# Mutating a minibinder against an Lsr2 family protein

The target is an Lsr2 family protein from Actinomycetes.

Target sequence: MATRTVLIDDLDDSITDDVETITFSVGKHNYSVDLGADNREKFYNALDPFIKVAVSGNNPSSTLKREAVPAKEIRAWAKQQPEKISSLVKSDRGAVPKAVIAAYNEANGTKY

Starting binder: SKSPEEEALDIALDIYNDYKNDPDMLDEAEDYDFENNEDEVEQFLEQLAKEQAPPEVRPILIAVLRAIIPLLKELLRRWRRRRQ

Modelled complex:
Amino acid sequence: MATRTVLIDDLDDSITDDVETITFSVGKHNYSVDLGADNREKFYNALDPFIKVAVSGNNPSSTLKREAVPAKEIRAWAKQQPEKISSLVKSDRGAVPKAVIAAYNEANGTKY
Amino acid sequence: SKSPEEEALDIALDIYNDYKNDPDMLDEAEDYDFENNEDEVEQFLEQLAKEQAPPEVRPILIAVLRAIIPLLKELLRRWRRRRQ
């Protein structure tokens, strides 16, 4: 016997037809919601004025895209700082803690 | 010679093993919100790619590392338990 998964609209549980999962982000958070066709349209229409003025991640003008973090440079800098910052750096490689990146940005006028 | 795809896979495996075997790297990675913040995930991946790969390999490496994010999250969950 085959198993079938039926998506139900998360805003109206009577809607089980043409339901799709929509993923989106708000600030630092990612969300997922199942919406039927009408509620998907309402969702996109509500966002449309903001999307029209937003910078797209795939936009060629994304020259404003965040520059990649120079991990080695930030680690070296952090080790010369007071214990509040220097104690956050425990490794010589890998991704630098965000708190250390933020401190570096403030002290050095960068936007990583 | 090694293709960019083969090089990216080799580097990704090395990075995964580095995190698996180094509690200090795991401690530093805990600052990142892999569950709910795509910008933080992207920043995490871009740092690794810049540090470990030449420019032509970086986009492929980011894609590979993104695919194994669930494995890295599992390492972090296990590390969290050990520290208690």

All structures and binding outcomes here are computed predictions, not measurements.

## Binder helix 3 and the target loop around Val69

The first mutant changes binder lysine 50 to tyrosine and is predicted to leave stability about the same. In helix 3, the lysine only grazes target Ala68, Val69 and Pro70. The tyrosine rests on Ala68 and hydrogen-bonds to the target's Leu64 backbone, with no evident benefit. The starting binder remains the working design, which changes only when a mutant improves on it.

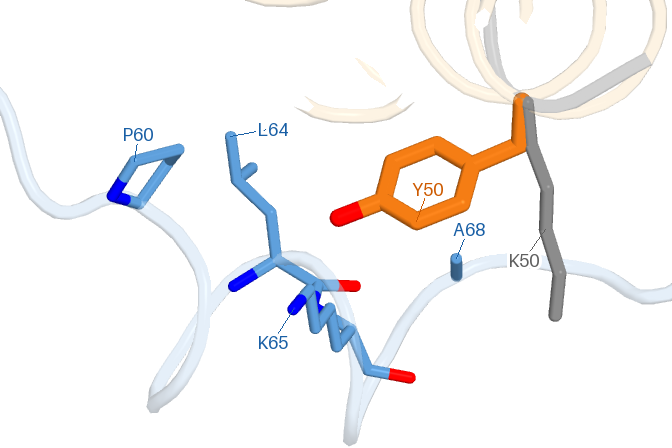
Lysine 50 (gray) to tyrosine (orange), with target Pro60, Leu64, Lys65 and Ala68 in blue. Dashes in these pictures mark polar contacts in a single prediction; some don't hold up in repeat predictions, and the text doesn't count them.

Mutating glutamine 43 to phenylalanine is predicted to stabilize the complex. The glutamine lies against target Val69, while the ring also reaches Arg66 and Ile101, probably burying more nonpolar surface. The binder shifts, and its Lys50 gains a hydrogen bond to the target's Arg66 backbone. Phe43 joins the working design.

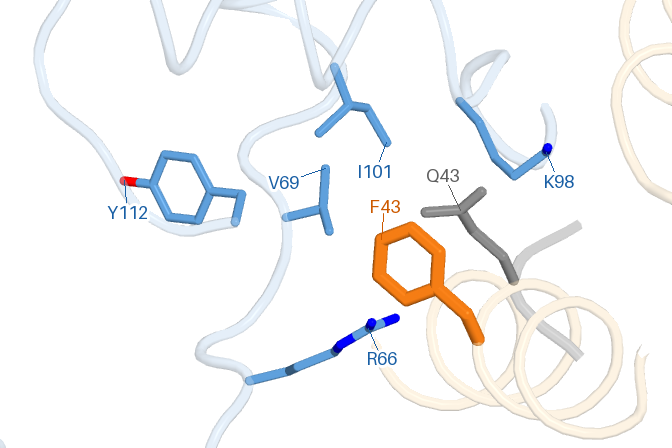
Glutamine 43 to phenylalanine, near target Arg66, Val69 and Ile101.

## The target stretch from Lys90 to Ala99

Together, tyrosine 32 to aspartate and glutamine 47 to leucine are predicted to destabilize the complex greatly. Binder Tyr32, in a loop, and Gln47, in helix 3, both hydrogen-bond to the backbone of target Val96. Aspartate is much shorter than tyrosine and leucine is nonpolar, so both bonds may be lost, but no reliable pose emerges.

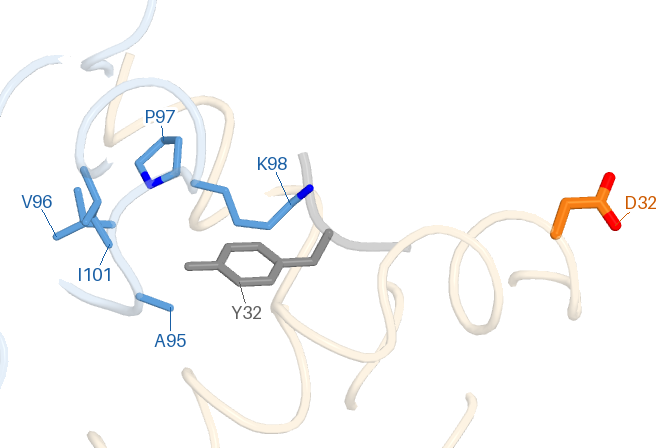
Tyrosine 32 to aspartate, beside target Val96, Pro97 and Lys98.

Pairing tyrosine 32 to histidine with glutamate 40 to lysine is predicted to be strongly destabilizing. The binder cannot be placed with confidence. Its Glu40 normally forms a salt bridge with target Lys98, which a lysine would likely repel, and histidine may not reach target Val96.

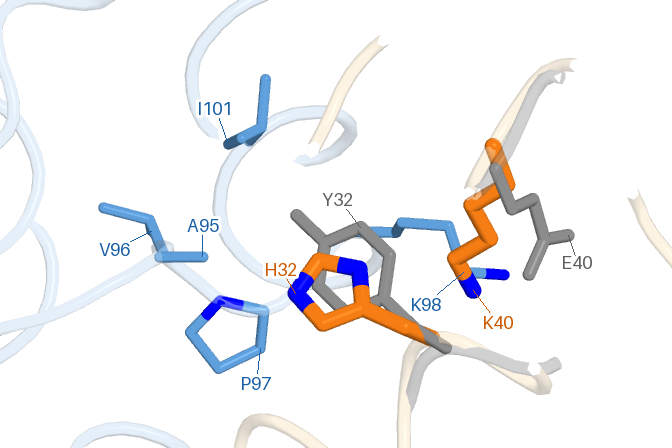
Tyrosine 32 to histidine and glutamate 40 to lysine, around target Val96 and Lys98.

Changing aspartate 31 to isoleucine and glutamate 46 to asparagine is predicted to destabilize the complex severely. Binder Asp31, in helix 2, hydrogen-bonds to the backbone of target Lys98 and Ala99, as isoleucine's side chain cannot. Binder Glu46 touches target Thr63. The mutant's pose is uncertain, and the two effects cannot be separated.

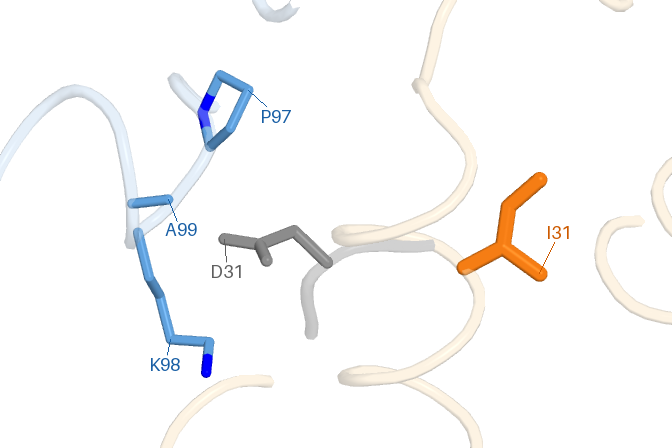
Aspartate 31 to isoleucine, with target Pro97, Lys98 and Ala99.

A large destabilization is predicted for aspartate 18 to proline with aspartate 24 to histidine. Binder Asp18 forms a salt bridge with target Arg93, and binder Asp24 lies against target Lys90 and Ser91. Proline removes a charge and may distort helix 1, though there is no dependable pose to inspect.

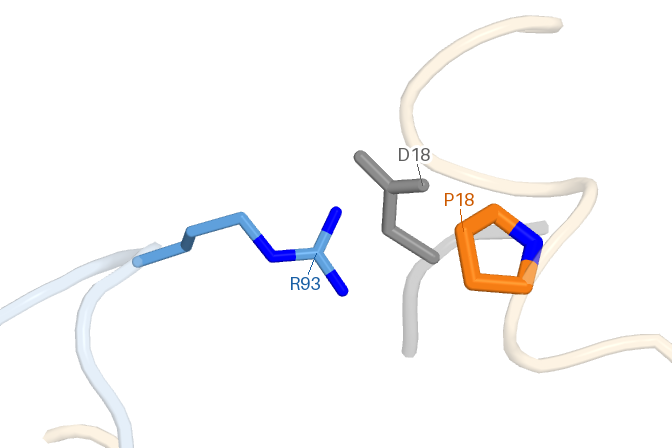
Aspartate 18 to proline, beside target Arg93.

On its own, glutamine 47 to tryptophan is predicted to destabilize the complex greatly. The glutamine fits against target Val69 and Ala95 while bonding to the Val96 backbone. The bulky indole probably cannot do both, and the binder finds no convincing placement.

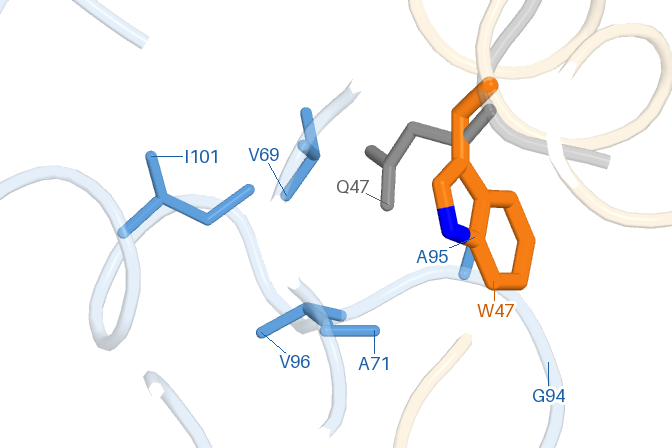
Glutamine 47 to tryptophan, among target Val69, Ala95 and Val96.

The mutant combining aspartate 18 to phenylalanine and glutamate 42 to aspartate is predicted to destabilize the complex sharply. Its pose is unresolved. Binder Glu42 only brushes target Thr63, so removing the charge that pairs with target Arg93 is the likelier cause.

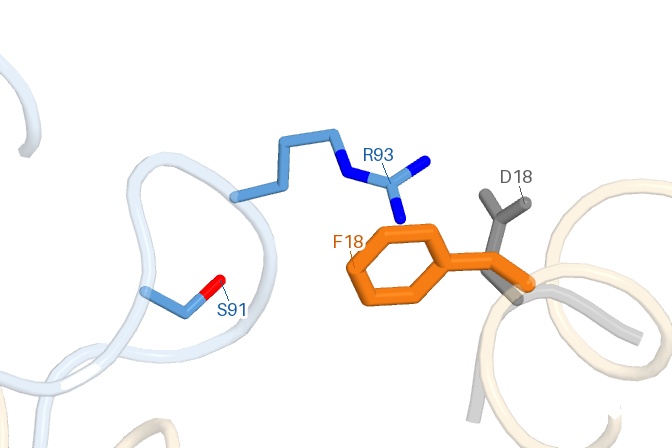
Aspartate 18 to phenylalanine, near target Ser91 and Arg93.

Shortening glutamate 51 to aspartate leaves predicted stability essentially unchanged. This helix 3 glutamate hardly reaches target Gly94, and in a shifted pose the aspartate has no lasting contact, so there seems little to lose. The working design keeps Glu51.

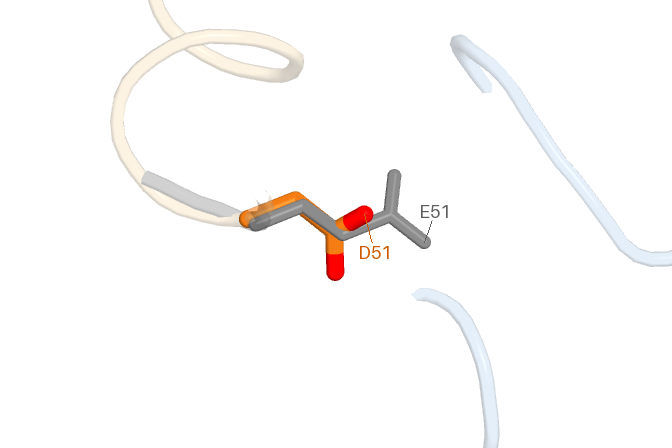
Glutamate 51 to aspartate, with no target residue close enough to draw.

Aspartate 31 to serine plus glutamine 47 to arginine is predicted to destabilize the complex heavily. No trustworthy pose results. Serine may be too short to bond to the backbone of target Lys98 and Ala99, and arginine too long for the space beside target Val96.

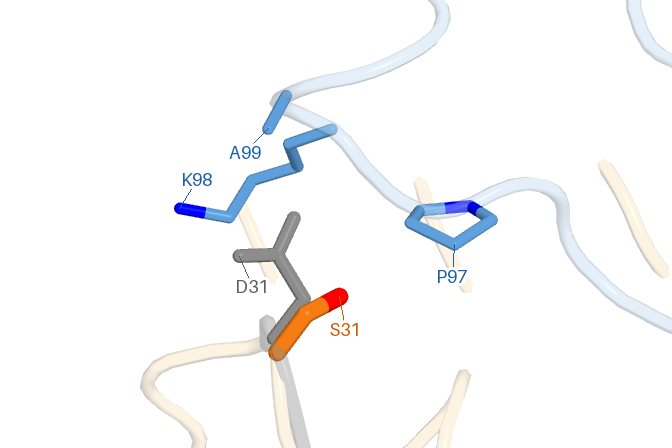
Aspartate 31 to serine, with target Pro97, Lys98 and Ala99.

Mutating glutamate 28 to leucine and glutamate 51 to aspartate is predicted to destabilize the complex. In helix 2, leucine gives up a salt bridge to target Arg75 and hydrogen bonds to the backbone of target Lys90 and Ser91. The binder moves, and its Asp51 pairs with target Lys72 and Arg75. Since Asp51 alone is neutral, the lost backbone bonds are a plausible cause.

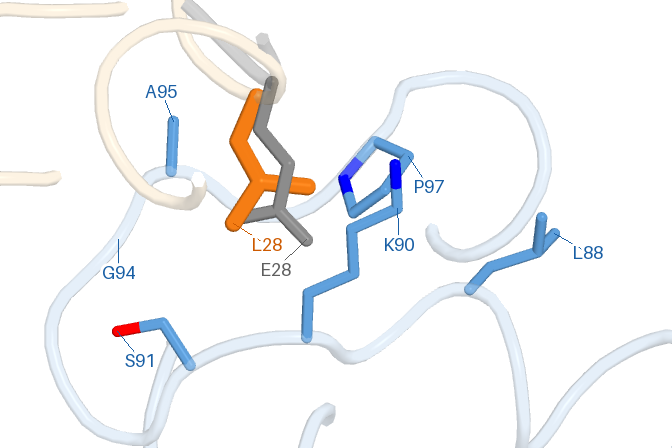
Glutamate 28 to leucine, near target Lys90, Ser91, Gly94 and Pro97.

## The target loop around Lys65 and Arg66

Combining lysine 50 to tyrosine with glutamate 51 to serine is predicted to stabilize the complex. The tyrosine keeps lysine's contacts with target Ala68 and the Arg66 backbone and adds Leu64, while the serine has no steady partner. The pose shifts, bringing binder Glu46 against target Leu64 and Lys65, with a hydrogen bond to the latter's backbone. Tyr50 is neutral in the starting binder, so the gain may depend on Ser51 or Phe43. Both mutations enter the working design.

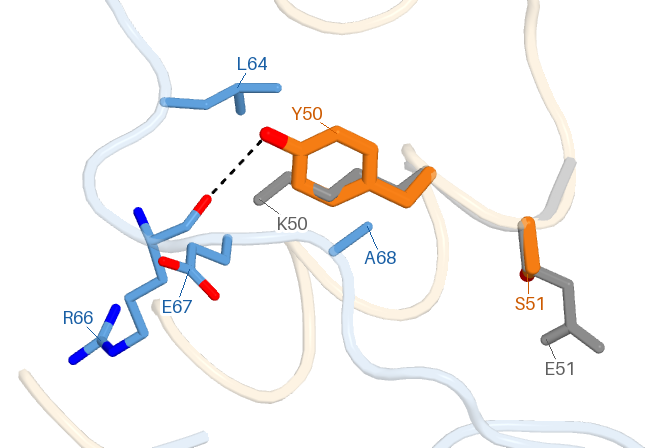
Lysine 50 to tyrosine and glutamate 51 to serine, with target Leu64, Arg66 and Ala68.

Changing phenylalanine 43 to isoleucine is predicted to destabilize the complex greatly. The shorter, branched side chain only skims target Arg66, Val69 and Ile101, and binder Glu46 loses its hold on target Leu64 and Lys65. Hydrophobicity apparently does not suffice without the ring's reach.

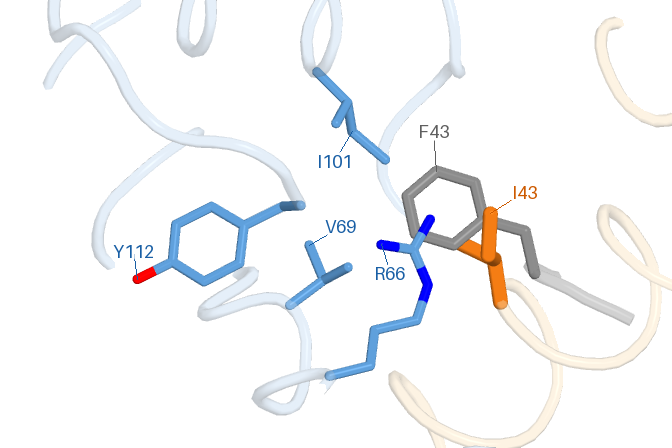
Phenylalanine 43 to isoleucine, facing target Arg66, Val69 and Ile101.

Reverting phenylalanine 43 to glutamine while changing glutamate 46 to aspartate is predicted to be strongly destabilizing. The glutamine makes only glancing contacts. Binder Glu46 bonds to the backbone of target Lys65 and Arg66 and pairs with Arg66's charge, whereas the shorter aspartate trades these bonds for a salt bridge to Lys65. Binder Tyr50 also loses contacts.

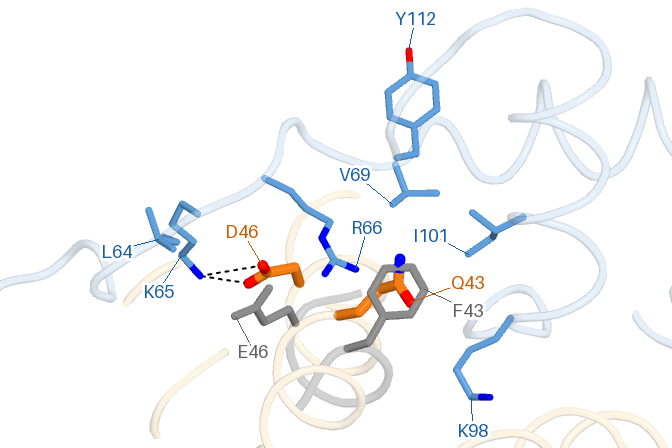
Phenylalanine 43 to glutamine and glutamate 46 to aspartate, near target Lys65, Arg66 and Val69.

## Around target Val96, Arg93 and Lys90

Mutating tyrosine 32 to phenylalanine is predicted to destabilize the complex. The ring still covers target Val96, Pro97 and Lys98, but without the hydroxyl its bond to the Val96 backbone disappears. Binder Glu46 and Tyr50 also lose their bonds to the target's Arg66 backbone, suggesting that the hydroxyl helps position the whole binder.

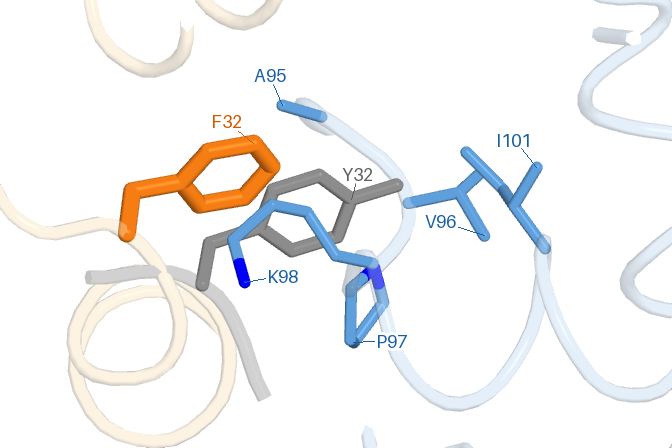
Tyrosine 32 to phenylalanine, beside target Val96, Pro97 and Lys98.

For glutamine 47 to isoleucine, the prediction is a large destabilization. No credible pose is found. Isoleucine's side chain cannot hydrogen-bond to target Val96, and the results with leucine, tryptophan and arginine also fit a need for glutamine's size and amide.

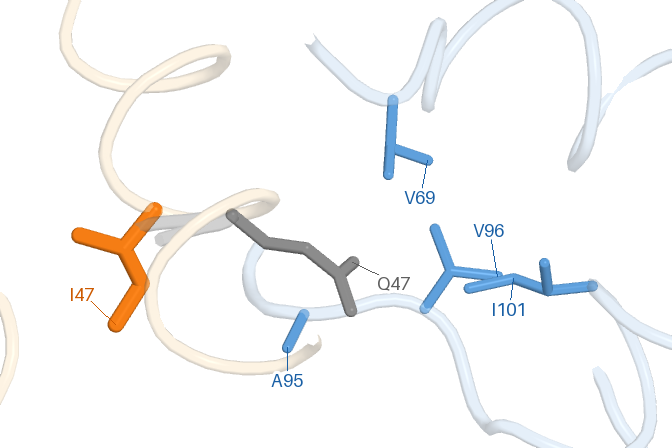
Glutamine 47 to isoleucine, among target Val69, Ala95 and Val96.

Aspartate 18 to tyrosine with aspartate 22 to glutamine is predicted to destabilize the complex severely. Both aspartates form salt bridges with target Arg93. The tyrosine still touches and hydrogen-bonds to it, but the glutamine disengages. A new bridge from binder Asp14 to Arg93 apparently cannot compensate.

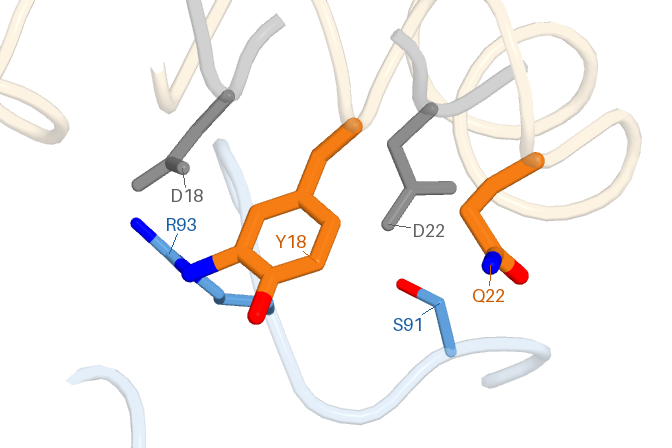
Aspartate 18 to tyrosine and aspartate 22 to glutamine, near target Ser91 and Arg93.

Changing glutamate 5 to aspartate and tyrosine 32 to alanine is predicted to destabilize the complex greatly. Either acid at position 5 merely brushes target Val55. Alanine is the likelier cause, since it loses both the ring's packing and the hydrogen bond to target Val96.

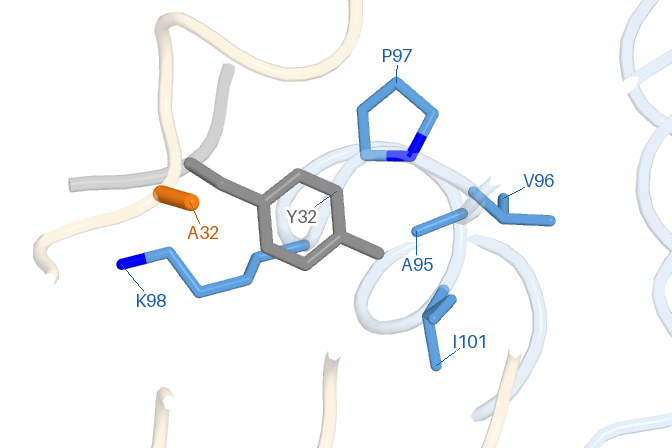
Tyrosine 32 to alanine, beside target Val96, Pro97 and Lys98.

Together, glutamate 28 to aspartate and tryptophan 79 to phenylalanine are predicted to stabilize the complex. The aspartate drops the salt bridge to target Arg75 but, unlike leucine, keeps the bonds to the Lys90 and Ser91 backbone, and it also touches target Val89. Binder Glu42 gains a salt bridge with target Lys65. Position 79, in helix 4, has no steady target contact either way, so the contacts cannot explain any part it plays. Both mutations are kept.

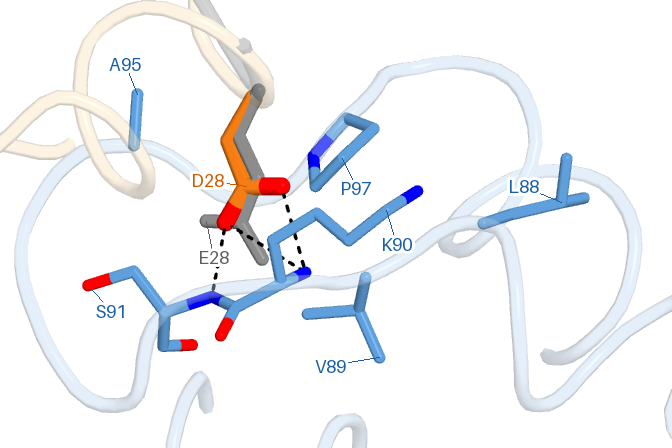
Glutamate 28 to aspartate, near target Val89, Lys90, Ser91 and Pro97.

## The whole interface

The best design carries Asp28, Phe43, Tyr50, Ser51 and Phe79, and its complex is predicted to be far more stable than the starting one.

Final binder: SKSPEEEALDIALDIYNDYKNDPDMLDDAEDYDFENNEDEVEFFLEQLAYSQAPPEVRPILIAVLRAIIPLLKELLRRFRRRRQ

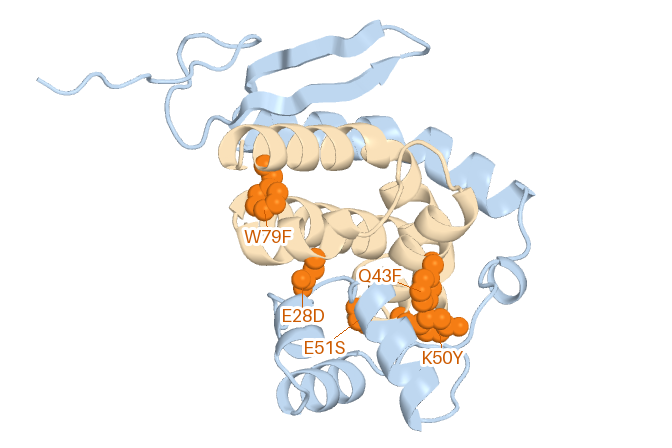
The final complex, with the target pale blue, the binder pale orange and the changed side chains as orange spheres.

The predictions favor a binder that hydrogen-bonds to the target's exposed backbone. That means tyrosine at 32 and glutamine at 47 for target Val96, aspartate at 31 for Lys98 and Ala99, an acid at 28 for Lys90 and Ser91, and glutamate at 46 for Lys65 and Arg66. They also favor phenylalanine at 43 against target Arg66, Val69 and Ile101, and acids at 18, 22 and 40 facing target Arg93 and Lys98. Binder Tyr50 with Ser51, and Asp28 with Phe79, are favored as pairs.

The evidence is clearest at binder positions 32, 43 and 47, where single mutations isolate the effect. The predictions argue against removing the hydroxyl at 32, giving up the ring at 43 or replacing the glutamine at 47. Less directly, they discourage neutralizing or reversing the acids that face this positively charged surface.